The target is an anti-sigma-factor antagonist from Methanoregulaceae.

Target sequence: MDLPETTFTLTVAKHDTAAILSVKGRIDATTAGEFEGAINSHIGMGERQIILDLSGLAYISSGGLRVLLATAKKLHSNGDRFVLCGLSVEVQKVMNLAGFTTIFSIYATVSDALAAVSSPK

Starting nanobody, numbered sequentially along the chain: QVQLAESGGGLVQAGGSLRLSCAASGRTDILRYMGWFRQAPGKERDFVAGIWFLNGDTYYADSVKGRFTITRDNYKNTLYLQMDSLKPEDTAVYYCKGLLETGEGTIKGGVWGQGTLVTVSS

A model of the two together, with the target as the first chain:
Amino acid sequence: MDLPETTFTLTVAKHDTAAILSVKGRIDATTAGEFEGAINSHIGMGERQIILDLSGLAYISSGGLRVLLATAKKLHSNGDRFVLCGLSVEVQKVMNLAGFTTIFSIYATVSDALAAVSSPK
Amino acid sequence: QVQLAESGGGLVQAGGSLRLSCAASGRTDILRYMGWFRQAPGKERDFVAGIWFLNGDTYYADSVKGRFTITRDNYKNTLYLQMDSLKPEDTAVYYCKGLLETGEGTIKGGVWGQGTLVTVSS
Repeated sequence: MDLPETTFTLTVAKHDTAAILSVKGRIDATTAGEFEGAINSHIGMGERQIILDLSGLAYISSGGLRVLLATAKKLHSNGDRFVLCGLSVEVQKVMNLAGFTTIFSIYATVSDALAAVSSPK
Repeated sequence: QVQLAESGGGLVQAGGSLRLSCAASGRTDILRYMGWFRQAPGKERDFVAGIWFLNGDTYYADSVKGRFTITRDNYKNTLYLQMDSLKPEDTAVYYCKGLLETGEGTIKGGVWGQGTLVTVSS
């Protein structure tokens, strides 16, 4: 069976001054643009601390990695925080292969990420 | 099977320019991203600039934005980094990196070049 055209979902939960964006499914070359648009809409709503929970993410393409870099750059240029958490073994492998594991703040769980963004700068 | 070979490193005075090249050979049809990273003595390898083949987007580290320009020659499968207004803190070994992605967007692996040394004297 062919997969649906849309291969991911994004849900948002607010916790104090942080927004937790939870991604489920796959981010491939055909959906990376929708992924970028979804993240940017929440940045545009004034959220200053973004936690991207990737625990439901089965796969991320090079286009999806580009979106992570663009998001980090946008938030950091405004003095905001952008952190990742919950990387699966497969997604962590991809991040290692790209050389990006030292670029991002990555935590094991949402709880760890929340603690990190609650700390003073 | 992709090989990356950097060239163009050397010694240059502060304020000067260099152009790095990275030639890709082998199965270059599966390259989706190429970029430059650098490693200063005693430091981890840091992102410098990248270019995404699907849409041509470029990204730069803040420390090099406005001074460095990444470009790609699709015909020759060669990545370039034009480095202008060089500073002593740009001194590092510069590495070319490629991501290999096939078919349905599956990343099969990554490949690094061997590096080229850039030394910027004051």

All structures and binding effects described here were predicted by computer, not measured.

## Variant 1

Leu99Val + Gly109Asn reduced predicted binding, and the starting design remained the incumbent. In the binder's CDR3, Leu99 had packed against target Leu97 and Ala98, while Gly109 grazed Leu97. The variant could not be placed with confidence. Valine may have been too short, or asparagine too bulky.

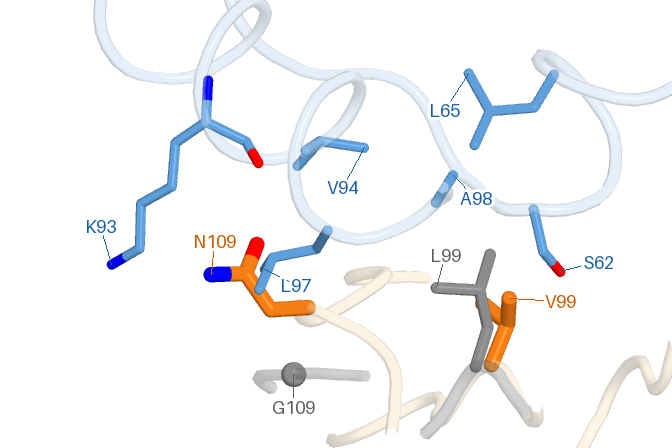
Leu99Val + Gly109Asn laid onto the earlier pose near target Leu97 and Ala98, with old side chains gray, new ones orange and target residues blue. Only one of the repeated predictions is pictured each time, with dashes for its possible hydrogen bonds; the text follows the consensus of the predictions, so the two can differ.

## Variant 2

With Trp52Gln + Ile107Trp, predicted binding was greatly reduced. The binder's CDR2 Trp52 had covered target Ser62, Leu65, Arg66, Leu69 and Phe100, a largely nonpolar surface that glutamine would fill poorly. Its CDR3 Ile107 had rested on target Ser61 and Ser62, with a backbone hydrogen bond to target Tyr59. No reliable pose emerged, and either mutation could have been responsible.

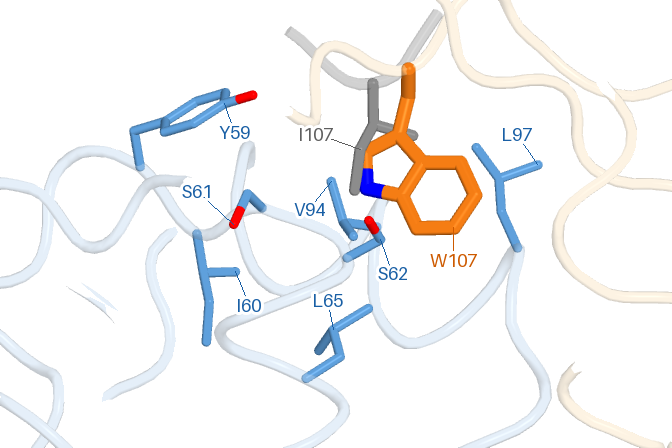
Ile107Trp beside target Tyr59, Ser61 and Ser62.

## Variant 3

Thr106Asp improved predicted binding and became the incumbent. The CDR3 threonine had only brushed target Tyr59, whereas aspartate, a good acceptor, hydrogen-bonded to it. Nearby, binder Gly105 gained a backbone hydrogen bond with target Ser62, and binder Ile107 packed against target Leu65. The new polar contact probably helped seat the loop.

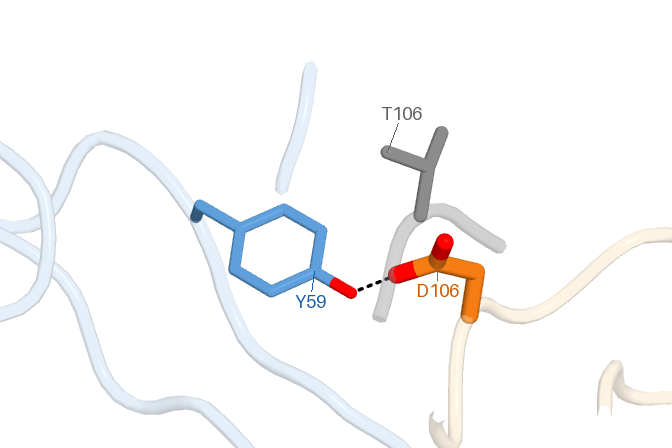
Thr106Asp with target Tyr59.

## Variant 4

Asn55Pro + Thr58Ala, both in CDR2, greatly improved predicted binding and were carried forward. Their own contacts hardly changed: position 55 still skimmed target Arg66, and the backbone at 58 still bonded to target Lys73.

The differences lay elsewhere. Binder Tyr33 left target Phe100 to pack against Ala98 and hydrogen-bond to its backbone. Framework Phe47 also reached target Ala98, while binder Phe37 and Trp52 lost packing on target Gly99 and Ser62, respectively. A stiffer loop or a smaller side chain at 58 may have allowed this resettling.

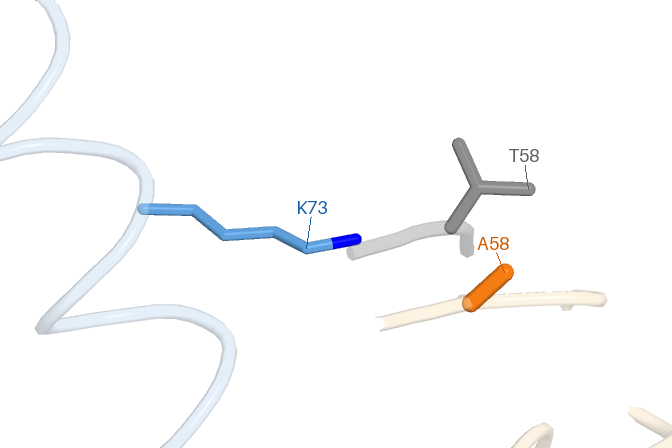
Thr58Ala with target Lys73.

## Variant 5

Leu54Ile left predicted binding essentially unchanged, and the incumbent stayed. Either isomer made only glancing contact with target Arg66, so side-chain shape at this CDR2 position seemed to matter little. Binder Asp106 lost packing against target Tyr59 at no evident cost.

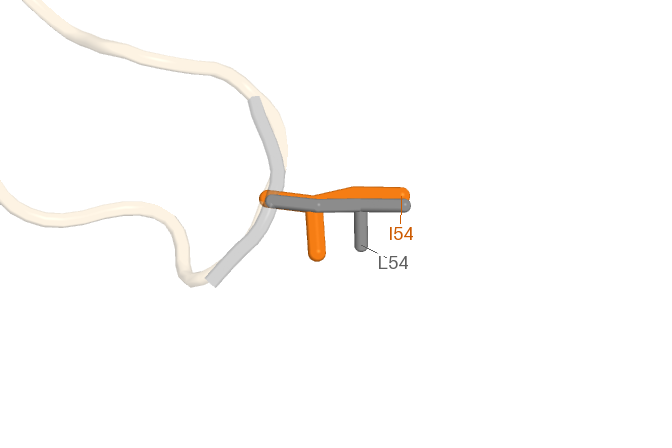
Leu54Ile, with no target residue close enough to be drawn.

## Variant 6

Lys97Ala + Gly109Leu sharply reduced predicted binding. The binder's CDR3 Lys97 had packed against target Leu97 and hydrogen-bonded to its backbone, a bond that alanine's side chain cannot make. Leucine at 109 also added bulk beside the same target residue. With the pose uncertain, the two effects could not be separated.

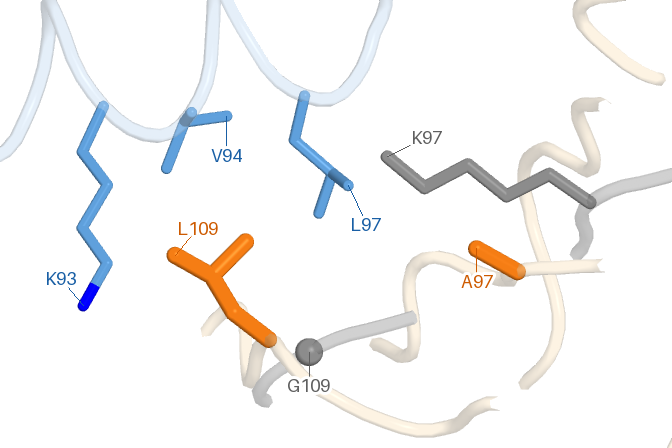
Lys97Ala + Gly109Leu near target Lys93, Val94 and Leu97.

## Variant 7

Under Leu54Ile + Pro55Gly, predicted binding was much reduced. Both CDR2 positions lost their light touch on target Arg66. Binder Trp52 lost a hydrogen bond to target Ser62 and Asp106 its packing on target Tyr59, although binder Leu99 and Gly105 gained contacts. Since Leu54Ile alone had been tolerated, the flexible glycine, or its pairing with isoleucine, was the likely cause.

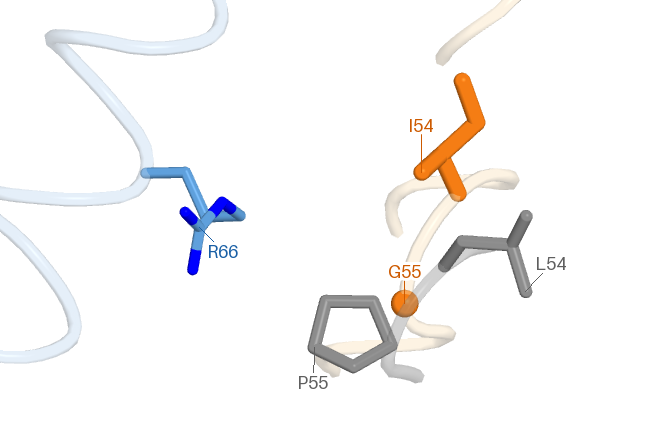
Leu54Ile + Pro55Gly near target Arg66.

## Variant 8

Glu101Leu + Ile107Gln greatly reduced predicted binding and gave no dependable pose. Both original CDR3 residues had packed against target Ser62, and Glu101 had also hydrogen-bonded to it. The pair removed an acceptor at one position and made a nonpolar contact polar at the other, plausibly mismatching both.

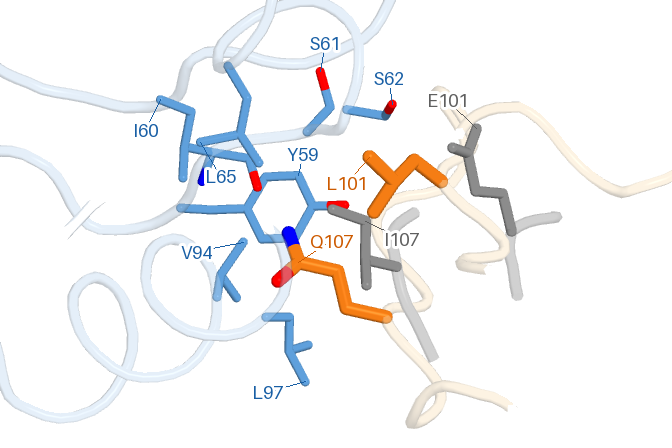
Glu101Leu + Ile107Gln laid onto the earlier pose near target Ser61, Ser62 and Leu65.

## Variant 9

Tyr59Phe in the binder's CDR2 reduced predicted binding by a wide margin. Tyrosine had packed against target Leu69, Phe100 and Ile103 while hydrogen-bonding to the backbone of Ala98. Phenylalanine lost that bond and lay against target Leu69, Ala70 and Lys73.

Binder Phe47 left target Ala98, and contacts of the starting design returned: binder Tyr33 on target Phe100, Phe37 on Gly99, and a salt bridge from binder Asp57 to target Arg66. Only a hydroxyl had been removed, so it probably anchored the ring in the more favorable arrangement.

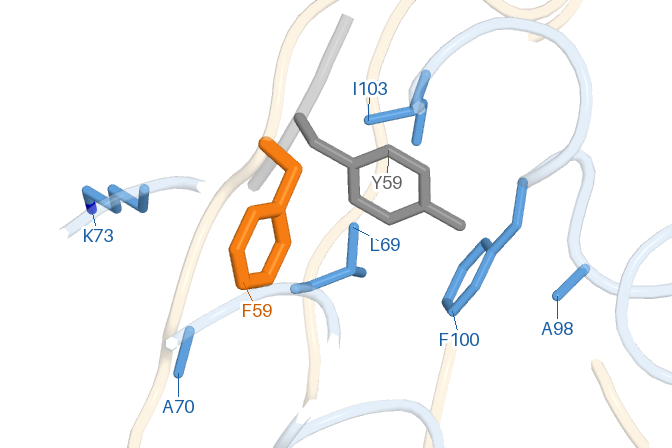
Binder Tyr59Phe among target Leu69, Ala70, Lys73, Ala98, Phe100 and Ile103.

## Variant 10

Ala58Lys also left predicted binding greatly reduced. The CDR2 backbone kept its bond to target Lys73, but binder Tyr33 and Phe47 both lost target Ala98, and Tyr33 returned to target Phe100. A long, positive side chain beside a target lysine may have disturbed the fit through bulk, repulsion or both.

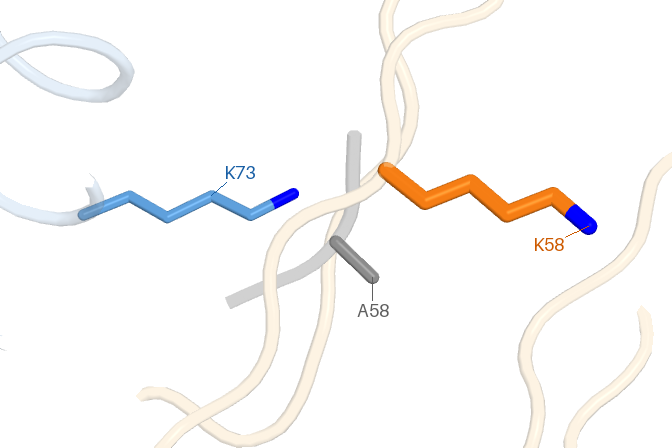
Ala58Lys with target Lys73.

## Variant 11

For Tyr33Arg + Asp106Met, predicted binding was severely reduced. The binder's CDR1 Tyr33 had packed against and hydrogen-bonded to target Ala98, and its Asp106 had done the same with target Tyr59. Arginine brought charge to a nonpolar patch, and methionine lacked the carboxylate. No trustworthy pose was available to show which mattered more.

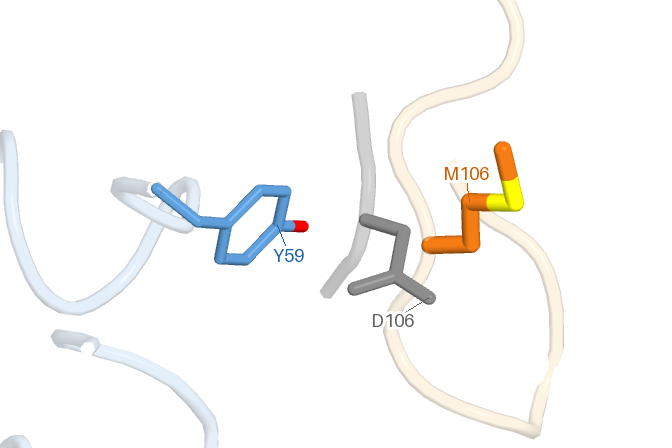
Asp106Met laid onto the earlier pose beside target Tyr59.

## Variant 12

Tyr33Thr + Tyr59Phe strongly reduced predicted binding. The short threonine made no lasting target contact, and binder Phe59 again lacked the bond to target Ala98, shifting toward Ala70 and Lys73. Binder Phe47 lost target Ala98 and Gly99. Tyr59Phe had been damaging alone, so the cost of threonine remained unclear.

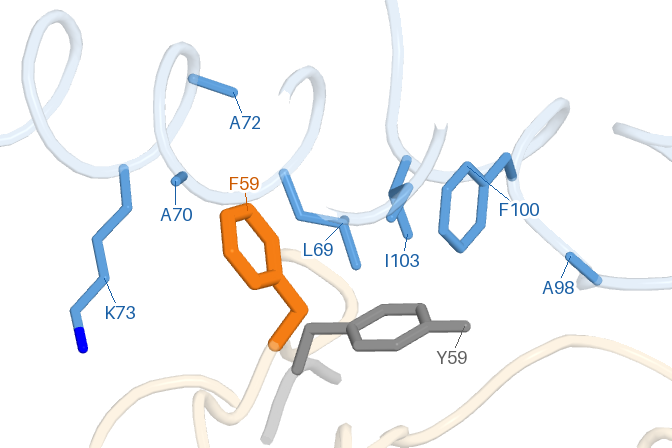
Binder Tyr59Phe near target Leu69, Ala70, Lys73, Ala98 and Ile103.

## Variant 13

Predicted binding with Tyr59Asp + Gly109Arg was greatly reduced. Binder Asp59 formed a salt bridge with target Lys73 but gave up tyrosine's packing and hydrogen bond, and binder Tyr33 and Phe47 left target Ala98. Arg109, like glycine, scarcely met target Leu97. The salt bridge seemed a poor trade for the aromatic anchor, though arginine may have contributed.

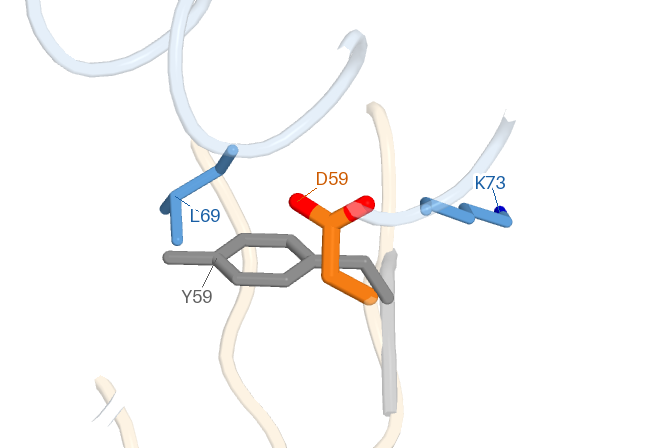
Binder Tyr59Asp near target Leu69 and Lys73, with the old binder laid onto the new pose.

## Variant 14

Ile30Ser + Ala58Pro improved predicted binding, giving a new incumbent. Neither residue at CDR1 position 30 made steady target contact, and Pro58 preserved the backbone bond to target Lys73. Binder Trp52 gained packing on target Ser62 and Ala98, and the backbone of binder Leu54 bonded to target Arg66.

The gain came despite lost hydrogen bonds from binder Tyr33 to target Ala98 and from Trp52 to Ser62. Proline may have stiffened CDR2 in a useful shape, but neither mutation was tested alone.

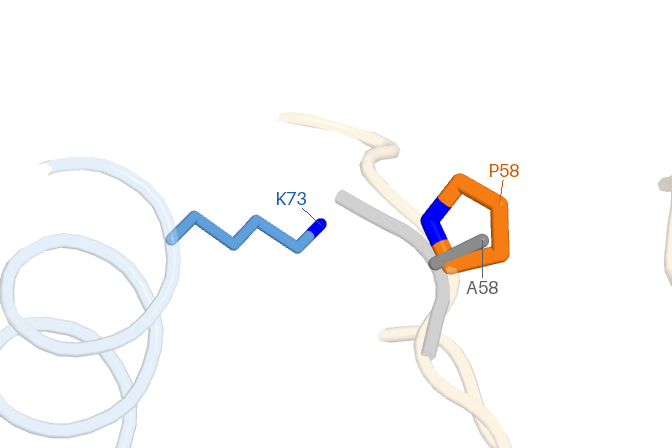
Ala58Pro with target Lys73.

## Variant 15

Tyr33Trp + Pro58Leu markedly reduced predicted binding. The pose shifted, with binder Trp33 resting on target Phe100 instead of Ala98. Binder Phe47 and Trp52 also lost Ala98, although the backbone at 58 still bonded to target Lys73. Either larger side chain could have displaced the binder; the change resembled that seen with lysine at 58.

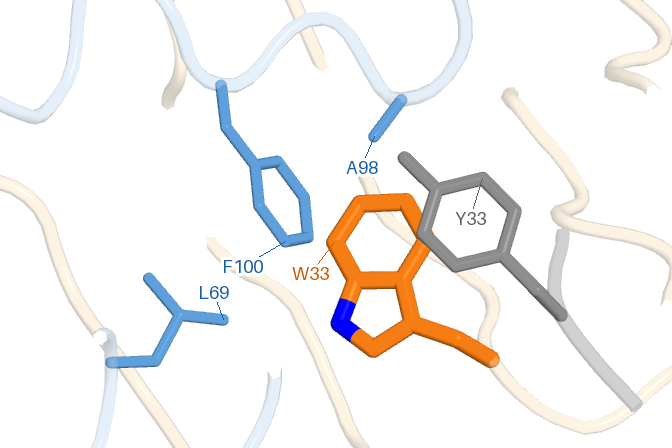
Tyr33Trp with target Leu69, Ala98 and Phe100.

## Variant 16

Pro55Gly + Gly105Glu left predicted binding about the same and was not kept. In CDR3, Glu105 retained glycine's backbone bonds to target Ser62, adding a hydrogen bond to the Gly63 backbone and a salt bridge with Arg66. Binder Gly55 still grazed target Arg66, but Leu54 lost its bond there. The glutamate's gains may have offset a looser CDR2, or both mutations may have mattered little.

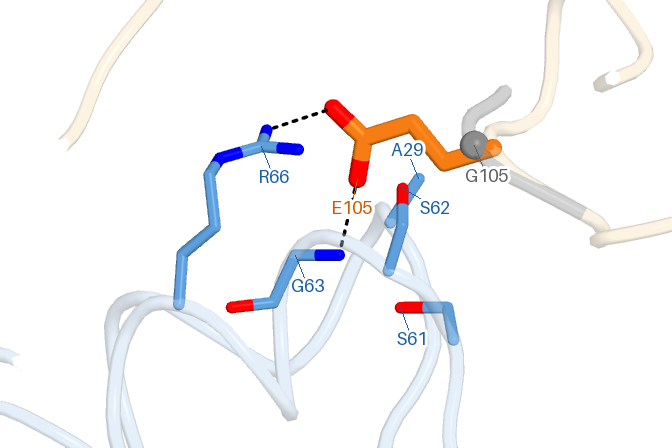
Gly105Glu with target Ser62, Gly63 and Arg66.

## Variant 17

With Gly105Arg + Asp106Asn, predicted binding was heavily reduced. Binder position 105 lost its backbone bonds to target Ser62, and both new residues bonded to target Tyr59 through backbone instead. Binder Trp52 came away from target Arg66, Leu69 and Phe100. Making CDR3 more positive may have been unfavorable near target Arg66, in keeping with the tolerance of glutamate at 105.

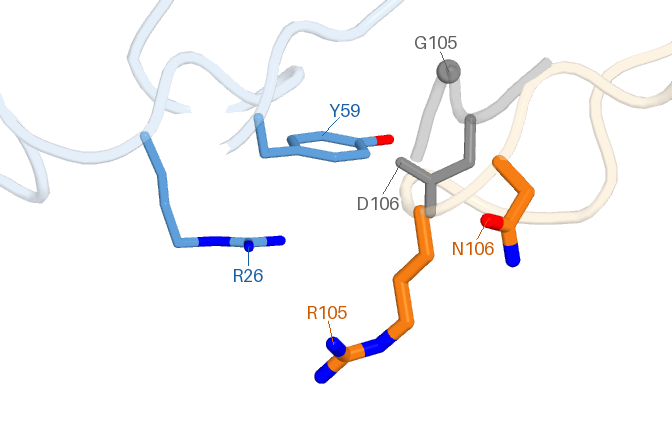
Gly105Arg + Asp106Asn near target Arg26 and Tyr59, with the old binder laid onto the new pose.

## Variant 18

Tyr33Trp + Tyr59Phe greatly reduced predicted binding. Binder Trp33 again moved to target Phe100, while Phe59 kept target Leu69 and Ile103 but lost Phe100 and the bond to Ala98. Binder Phe47 and Trp52 also left Ala98. The missing hydroxyl could have sufficed to explain the loss, and the larger ring at 33 did not rescue it.

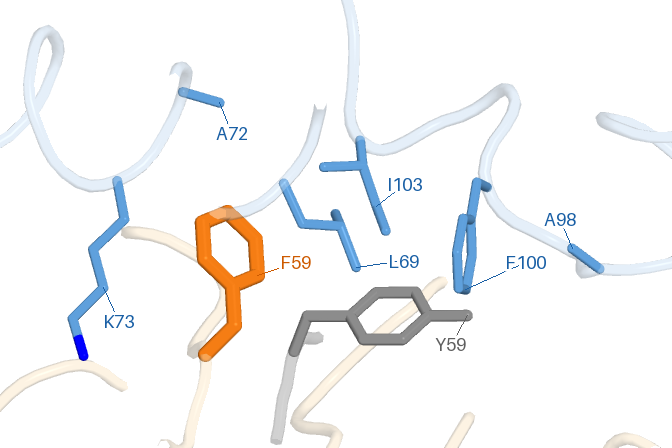
Binder Tyr59Phe among target Leu69, Lys73, Ala98, Phe100 and Ile103.

## What the predictions favor

Variant 14 was the best design, with a confidently modelled interface and greatly improved predicted binding over the start. It carried Ile30Ser + Asn55Pro + Thr58Pro + Thr106Asp.

Final sequence: QVQLAESGGGLVQAGGSLRLSCAASGRTDSLRYMGWFRQAPGKERDFVAGIWFLPGDPYYADSVKGRFTITRDNYKNTLYLQMDSLKPEDTAVYYCKGLLETGEGDIKGGVWGQGTLVTVSS

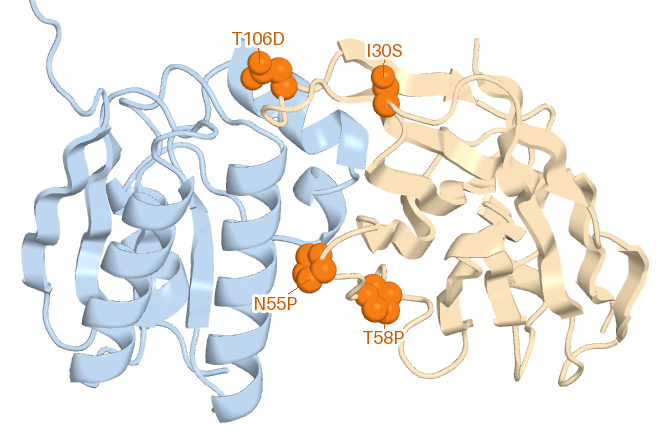
The final complex, with the target pale blue, the binder pale orange and side chains that differ from the start as orange spheres.

The predictions favored aromatic cover for the target's nonpolar patch of Leu65, Leu69, Ala98, Phe100 and Ile103, supplied by binder Tyr33, Phe47, Trp52 and Tyr59. The clearest requirement was tyrosine at binder position 59, with its hydroxyl reaching the target's Ala98 backbone. Compact alanine or proline suited position 58, and proline at 55 was part of a large gain.

In CDR3, the predictions favored acidic acceptors: Asp106 for target Tyr59 and, less directly tested, Glu101 for target Ser62. The best design also kept Lys97 and Leu99 against target Leu97, and Gly105 and Ile107 against target Ser62, though these were only changed in pairs.

The changes to avoid were loss of the binder's Tyr59 hydroxyl, long side chains at 58 and, more tentatively, replacement of Tyr33 or Trp52 and added positive charge at 105 and 106. New salt bridges did not ensure improved predicted binding, and designs that drew the binder's aromatic residues away from target Ala98 consistently fared worse.